Designing a minibinder for a PIN domain protein

The target is a PIN domain-containing protein from Streptosporangiaceae, possibly one domain of a longer chain. Its binding site combines a helical face with neighboring strands and loops.

Target sequence: MSTGYVLDDLTLHELGRGDFTVVNVVAALDSHAVRISVPALALADAHRGLHADQIDAIHGMIHRLRQVRLEPLTTTEDVLRLSAVSAYLTERLDLAAAHTVATARHLDEPILTVNLKRWEPIQDLLPWTLDVVEITE

Starting 74-residue binder: HFTPKQVLLLPMIYSLFHKYIKKNGGATREQLEALIRKSFKEKESKRISLELFDEHYDDLMEAVYAQLEADANN

Folding the sequences together gives this model.
């Protein structure tokens, strides 16, 4: 039984931008004790195009909110899970997507995205079905 | 108690209603309920289940209306 969601880089970017819907989703999930996992490489990619204050805001949420948890690359097992996914992806530069998939697979949790269509070509490359849920307004 | 999927729906419904009320200077509950039905119908291809929404409709809407009223009294 899934008890959480894994944020992709696109959702983390919108969180940094202060998107009203995304901010409220993160707050609601946290307040209801629903885990929110942040893959480190998705977070790193989400920084692109954000102002420093916006980056600080995302990091502040990870530090402050009990259910918002960074998923790091600190063990060889972490790296192996990432590389196993990236081996299917022909574009190695999309490591944010690879880390998001690896995290979601490891935790058996759906990916939470602001853009479901971004995941369609990635799904075509994988031998298993991704569970992806879109945040919409 | 709401499941993780139901918890996810609350802020999306709230955001939709809040933006509509702000744009139009208010709304009746009938207008908001028509809005949410249209929105979820358009989103069936985006993997949001209308069955989950319909099954828990009253509880979800009560929670959203309570939050909107709390914010208005803020």
């Amino acid at each position: 039984m899934s008890t959480g969601y894994v944020l992709d880089d696109l959702t983390l970017h919108e969180l940094g931008r202060g998107d009203f819907t995304v901010v409220n989703v993160v707050a609601a999930l946290d307040s209801h004790a629903v885990r929110i996992s942040v893959p480190a490489l998705a977070l790193a990619d989400a920084h692109r195009g954000l102002h420093a204050d916006q980056i600080d805001a995302i990091h502040g949420m990870i530090h402050r909110l009990r259910q918002v948890r960074l998923e790091p690359l600190t063990t060889t097992e972490d790296v192996l899970r990432l590389s196993a996914v990236s081996a299917y992806l022909t574009e190695r530069l999309d490591l944010a997507a690879a880390h998001t998939v690896a995290t979601a697979r490891h935790l058996d949790e759906p990916i939470l995205t602001v853009n479901l269509k971004r995941w369609e070509p990635i799904q075509d490359l994988l031998p298993w079905t991704l569970d992806v849920v879109e945040i919409t307004e | 108690h709401f499941t993780p999927k139901q918890v996810l729906l609350l802020p999306m419904i709230y955001s939709l209603f809040h933006k509509y009320i702000k744009k139009n200077g208010g709304a009746t509950r009938e207008q908001l309920e028509a809005l949410i039905r249209k929105s979820f119908k358009e989103k069936e291809s985006k993997r949001i289940s209308l069955e989950l929404f319909d099954e828990h409709y009253d509880d979800l809407m009560e929670a959203v209306y309570a939050q909107l009223e709390a914010d208005a009294n803020n």

All structures and outcomes here are computed, and none has been checked by experiment. Each variant is made from, and compared with, the working design, meaning the best so far.

Carrying Val7 to His, Tyr14 to Met, Lys43 to Asn and Lys46 to Tyr, the complex is predicted to be far less stable, with no reliable pose. Val7, in the binder's first helix, had packed against target Ala28, Leu29 and His32. A polar ring may fit poorly there, but no single substitution can be blamed.

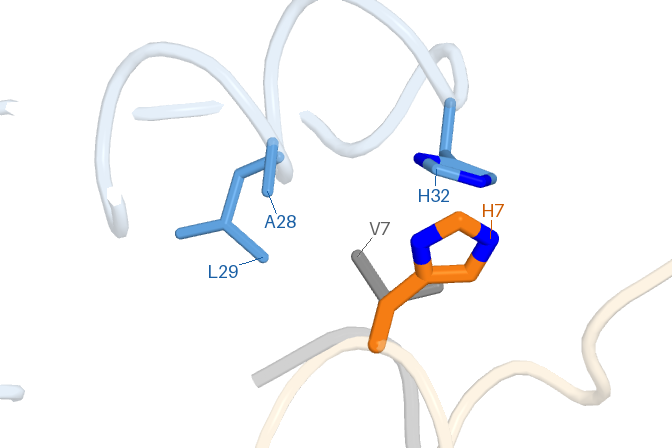
Val7 to His, overlaid on the earlier pose, with the old side chain gray, the new one orange, and target Ala28, Leu29 and His32 blue. The close-ups each come from a single predicted structure, whose polar contacts are dashed; the text follows the consensus of the predictions, so the two can differ.

The Pro11 to Leu variant is predicted to bind far less strongly. Proline in the first helix sits against target Asn24, Val25 and Ala28, whereas the variant cannot be placed with confidence. Leucine may be too large for this gap.

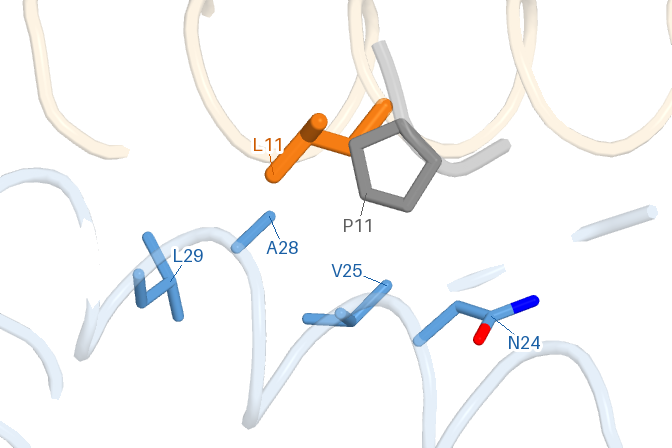
Pro11 to Leu, overlaid on the earlier pose, with target Asn24, Val25, Ala28 and Leu29.

As for Leu8 to Ile, predicted binding ends up about the same. Isoleucine keeps target Tyr5, Val25 and Leu112 but loses Val133, suggesting that this hydrophobic patch accepts either shape. Leucine stays.

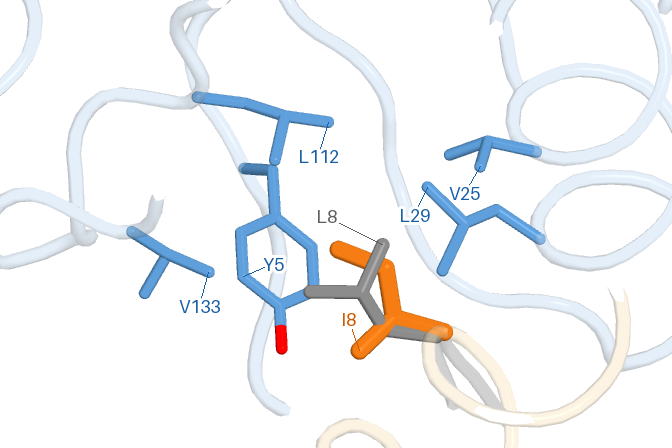
Leu8 to Ile with target Tyr5, Val25, Leu29, Leu112 and Val133.

With Pro4 to Leu, Val7 to Tyr, Met12 to Asn and Arg47 to Met, the modelled complex appears far less stable, and its geometry is uncertain. Binder Pro4 had lain against target Tyr5 and Val34, and binder Met12 against target Ile135. Disturbing several nonpolar contacts at once may explain the loss.

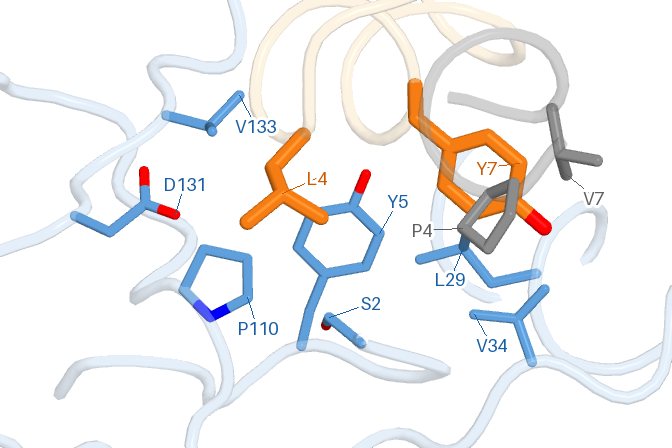
Pro4 to Leu and Val7 to Tyr, overlaid on the earlier pose, near target Tyr5, Leu29 and Val34.

The Met12 to Ile variant seems, in the prediction, to bind about as strongly. The shorter, branched side chain leaves target Ile135 and only grazes Val25, Thr136 and Glu137, so methionine's contact appears dispensable here. The working design is unchanged.

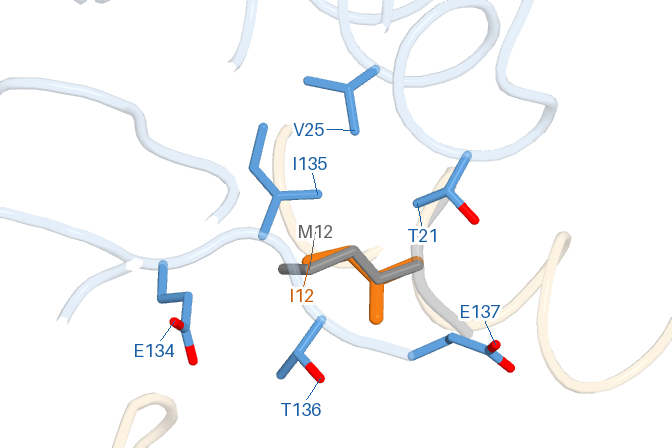
Met12 to Ile near target Val25, Ile135, Thr136 and Glu137.

As for Pro11 to Ala, the binder is predicted to bind far better. Alanine gives up target Ala28, keeps Asn24 and Val25, and adds a backbone hydrogen bond to Asn24. Unlike proline, it has a backbone NH and suits a regular helix, which may let the helices meet more closely. This becomes the working design.

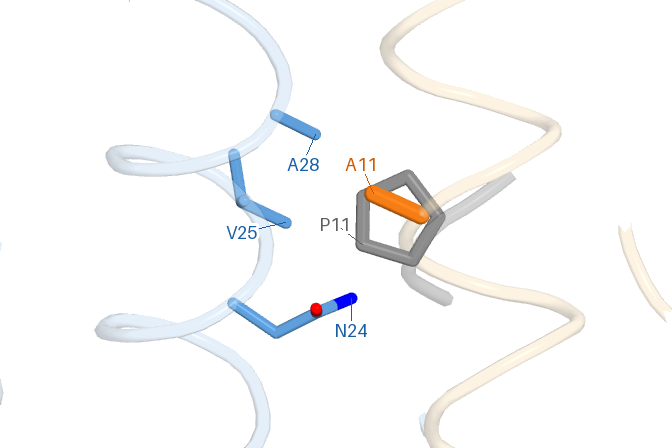
Pro11 to Ala with target Asn24, Val25 and Ala28.

Carrying His18 to Phe, the modelled complex appears as stable as before. Either ring reaches from the first helix to target Phe20, while binder Ser15 shifts its hydrogen bond from target Thr21 to Asn24. The substitution is not kept.

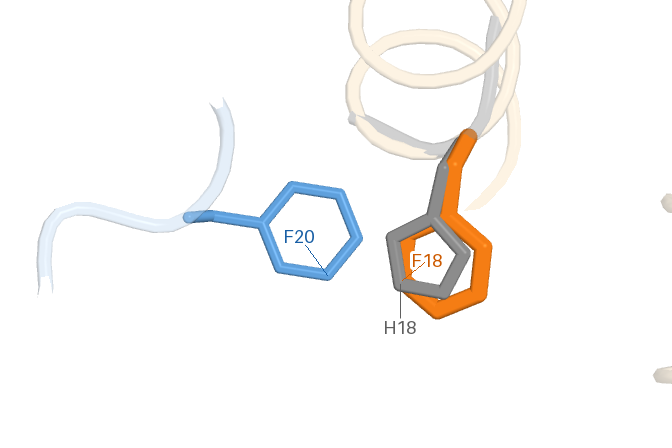
His18 to Phe with target Phe20.

The Ile48 to Asn variant is expected to bind about as strongly. Neither residue at this third-helix position holds a contact with the target. A new salt bridge from binder Lys43 to target Glu134 brings no evident benefit, and isoleucine stays.

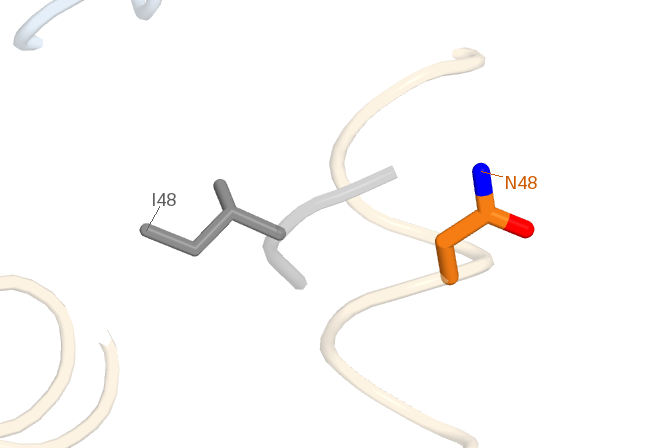
Ile48 to Asn, with the old binder overlaid on the new pose and no target residue nearby.

As for Tyr14 to Gln, predicted binding ends up worse. Tyrosine in the first helix rests against target Phe20 and Asn24, while glutamine merely brushes Asn24. The likely cost is the broad aromatic surface that met Phe20.

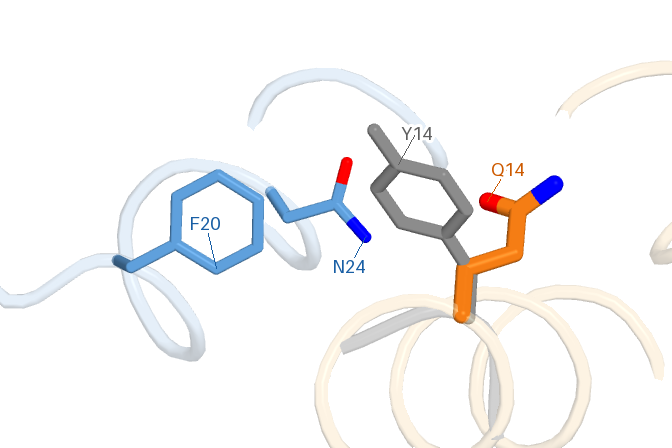
Tyr14 to Gln with target Phe20 and Asn24.

With Ala70 to Ile, the computed stability is about the same. This third-helix position lies away from the interface before and after. Binder Ser39 gains a hydrogen bond to the backbone of target Glu137, but the variant is not adopted.

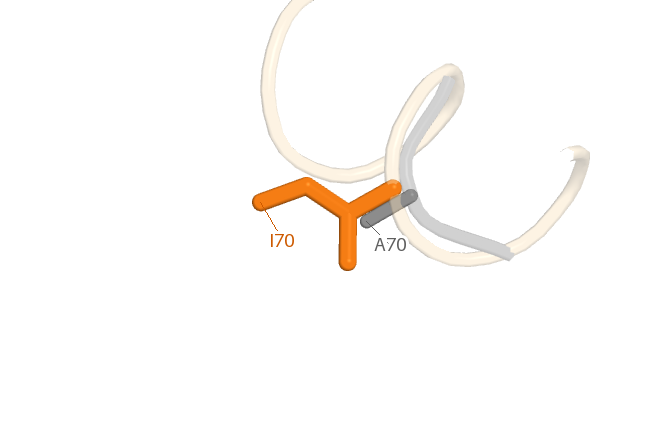
Ala70 to Ile, with no target residue close enough to draw.

The variant combining Ala11 to Asn, Met12 to Leu, His18 to Phe and Lys19 to His is predicted to bind far less strongly, and no dependable pose emerges. Asparagine may crowd target Asn24 and Val25, and mostly neutral histidine is a poor replacement for lysine in its salt bridge with target Glu137. These effects cannot be separated here.

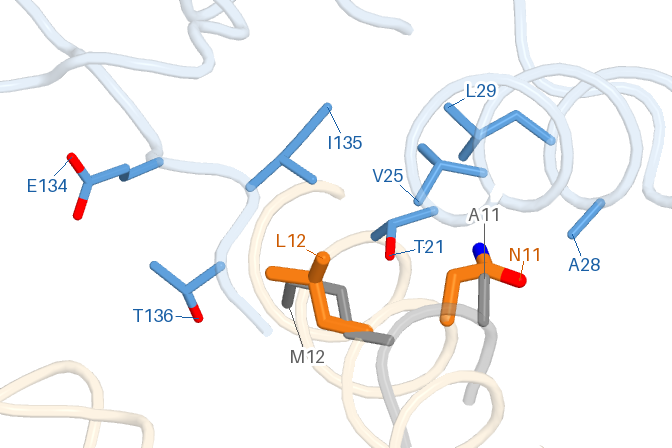
Met12 to Leu and Ala11 to Asn, overlaid on the earlier pose, near target Val25, Ala28 and Ile135.

As for Tyr14 to Phe, His18 to Phe, Ser39 to Arg and Lys43 to Pro, predicted binding ends up better. Both phenylalanines meet target Phe20, and binder Phe14 retains the contact with target Asn24. In the binder's second helix, Arg39 reaches target Thr136 and hydrogen bonds to the backbone of Glu137, while binder position 43 loses its hydrogen bond to Thr136. The rings or arginine's reach could account for the gain, and all four substitutions enter the working design.

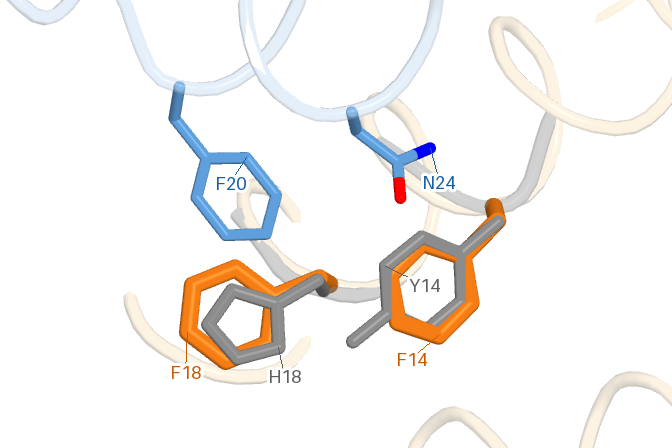
Tyr14 to Phe and His18 to Phe with target Phe20 and Asn24.

Carrying Ala11 to Pro, the complex is predicted to be far less stable. Alanine had touched target Val25 and made the backbone hydrogen bond to Asn24, but with proline no trustworthy pose remains. The reversal supports alanine's importance in this newer background too.

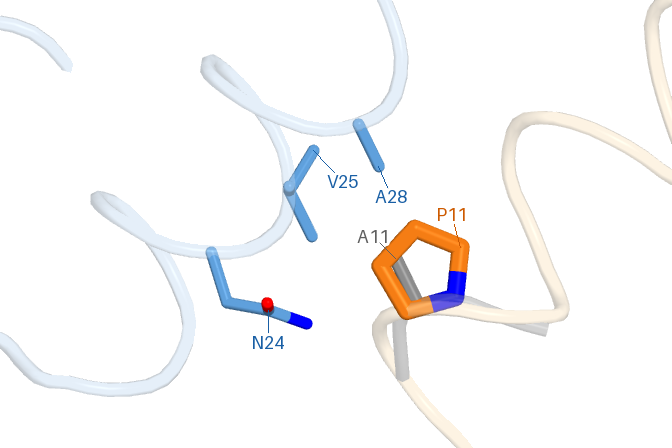
Ala11 to Pro, overlaid on the earlier pose, with target Asn24, Val25 and Ala28.

The variant with Met12 to Ile, Ser15 to Val, Arg39 to Met and His56 to Tyr is expected to bind far less strongly. The new valine and methionine still touch the target but lose the hydrogen bonds to its Thr21 and its Glu137 backbone, respectively. Isoleucine leaves target Ile135, and binder position 56 stays off the interface. Nonpolar packing may not make up for the lost polar bonds, though the cause is not isolated.

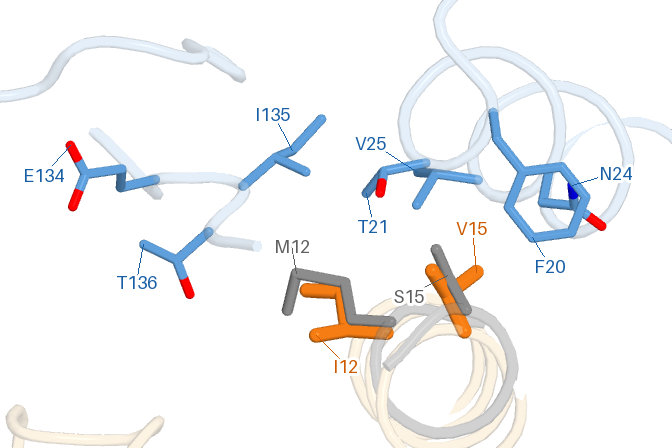
Ser15 to Val and Met12 to Ile near target Phe20, Thr21, Asn24 and Ile135.

As for Val7 to Ala, the binder is predicted to bind better. Alanine keeps target His32 but loses Ala28 and Leu29. Nearby, binder Phe2 gains target His32, and binder Pro4 gains target Thr3 and a backbone hydrogen bond to Tyr5. The smaller side chain may let this end of the helix settle closer, outweighing losses that include binder Lys19's salt bridge. Alanine is carried forward.

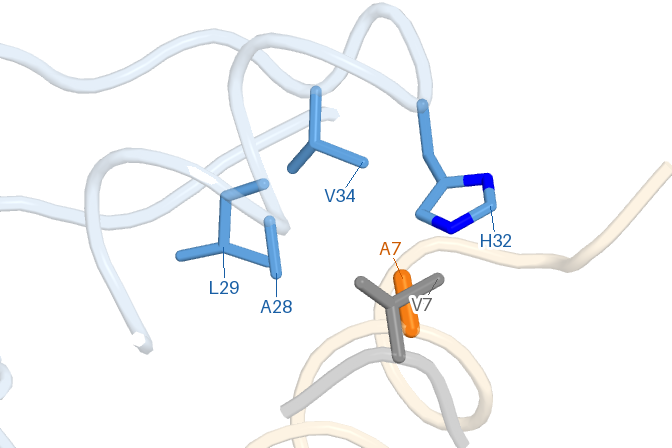
Val7 to Ala with target Ala28, Leu29, His32 and Val34.

With Ala7 to Leu, Ala11 to Trp, Leu16 to His and Arg39 to Gln, the modelled complex appears far less stable and has no well-defined arrangement. Both alanines had faced the target helix, where bulk probably clashes. The swaps at binder Leu16, which touched target Glu137, and at binder Arg39, which bonded to the target backbone, may also contribute.

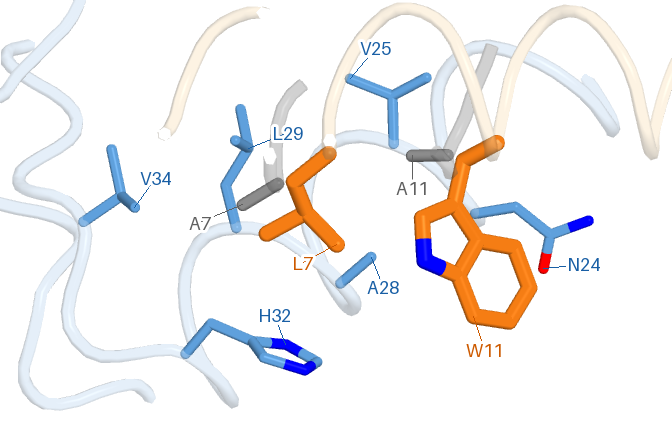
Ala11 to Trp and Ala7 to Leu near target Asn24, Val25, Ala28 and His32.

The variant with Leu8 to Ile, Ala11 to Asn, Ser15 to Ile and Phe18 to Trp is predicted to bind far less strongly, and it cannot be positioned reliably. Isoleucine at binder position 8 was tolerated alone earlier. Crowding at position 11 and removal of the serine hydroxyl facing target Thr21 are therefore likelier, though unproven, causes.

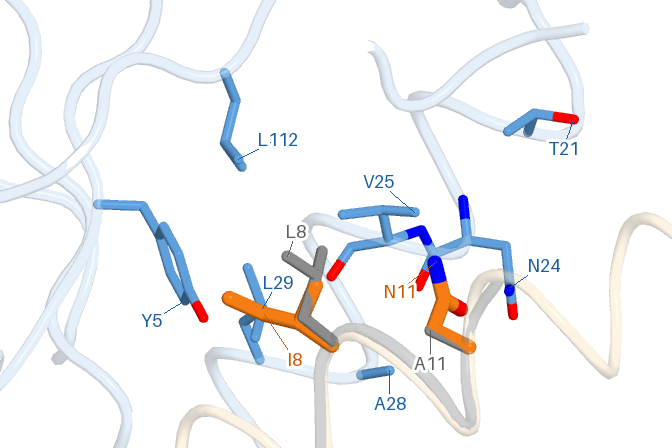
Leu8 to Ile and Ala11 to Asn, overlaid on the earlier pose, near target Tyr5, Asn24, Val25 and Leu112.

The best design overall carries Val7 to Ala, Pro11 to Ala, Tyr14 to Phe, His18 to Phe, Ser39 to Arg and Lys43 to Pro. It is predicted to bind far better than the start, with a confidently modelled interface.

Final sequence: HFTPKQALLLAMIFSLFFKYIKKNGGATREQLEALIRKRFKEPESKRISLELFDEHYDDLMEAVYAQLEADANN

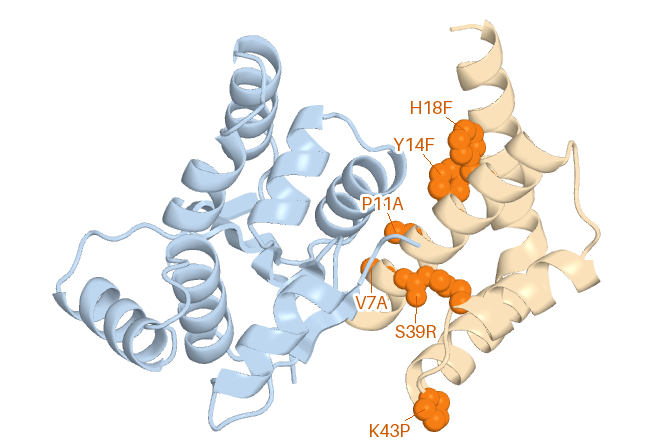
The final complex, with the target pale blue, the binder pale orange and the substituted side chains as orange spheres.

The predictions favor a binder whose first helix lies close against the target, with alanine at binder positions 7 and 11 facing target His32, Asn24 and Val25. Beside them, binder Pro4 and a hydrophobic residue at position 8 cover the patch around target Tyr5, while aromatic rings at binder positions 14 and 18 meet target Phe20. The best design also has binder Ser15 hydrogen bonding to target Thr21 and binder Arg39 to the backbone of target Glu134 and Thr136, though neither was tested alone. In the binder, the predictions argue against proline or bulk at position 11, trading the ring at 14 for glutamine and, less certainly, large residues at 7 or nonpolar ones at 15 and 39. Single substitutions away from the interface bring no predicted gain.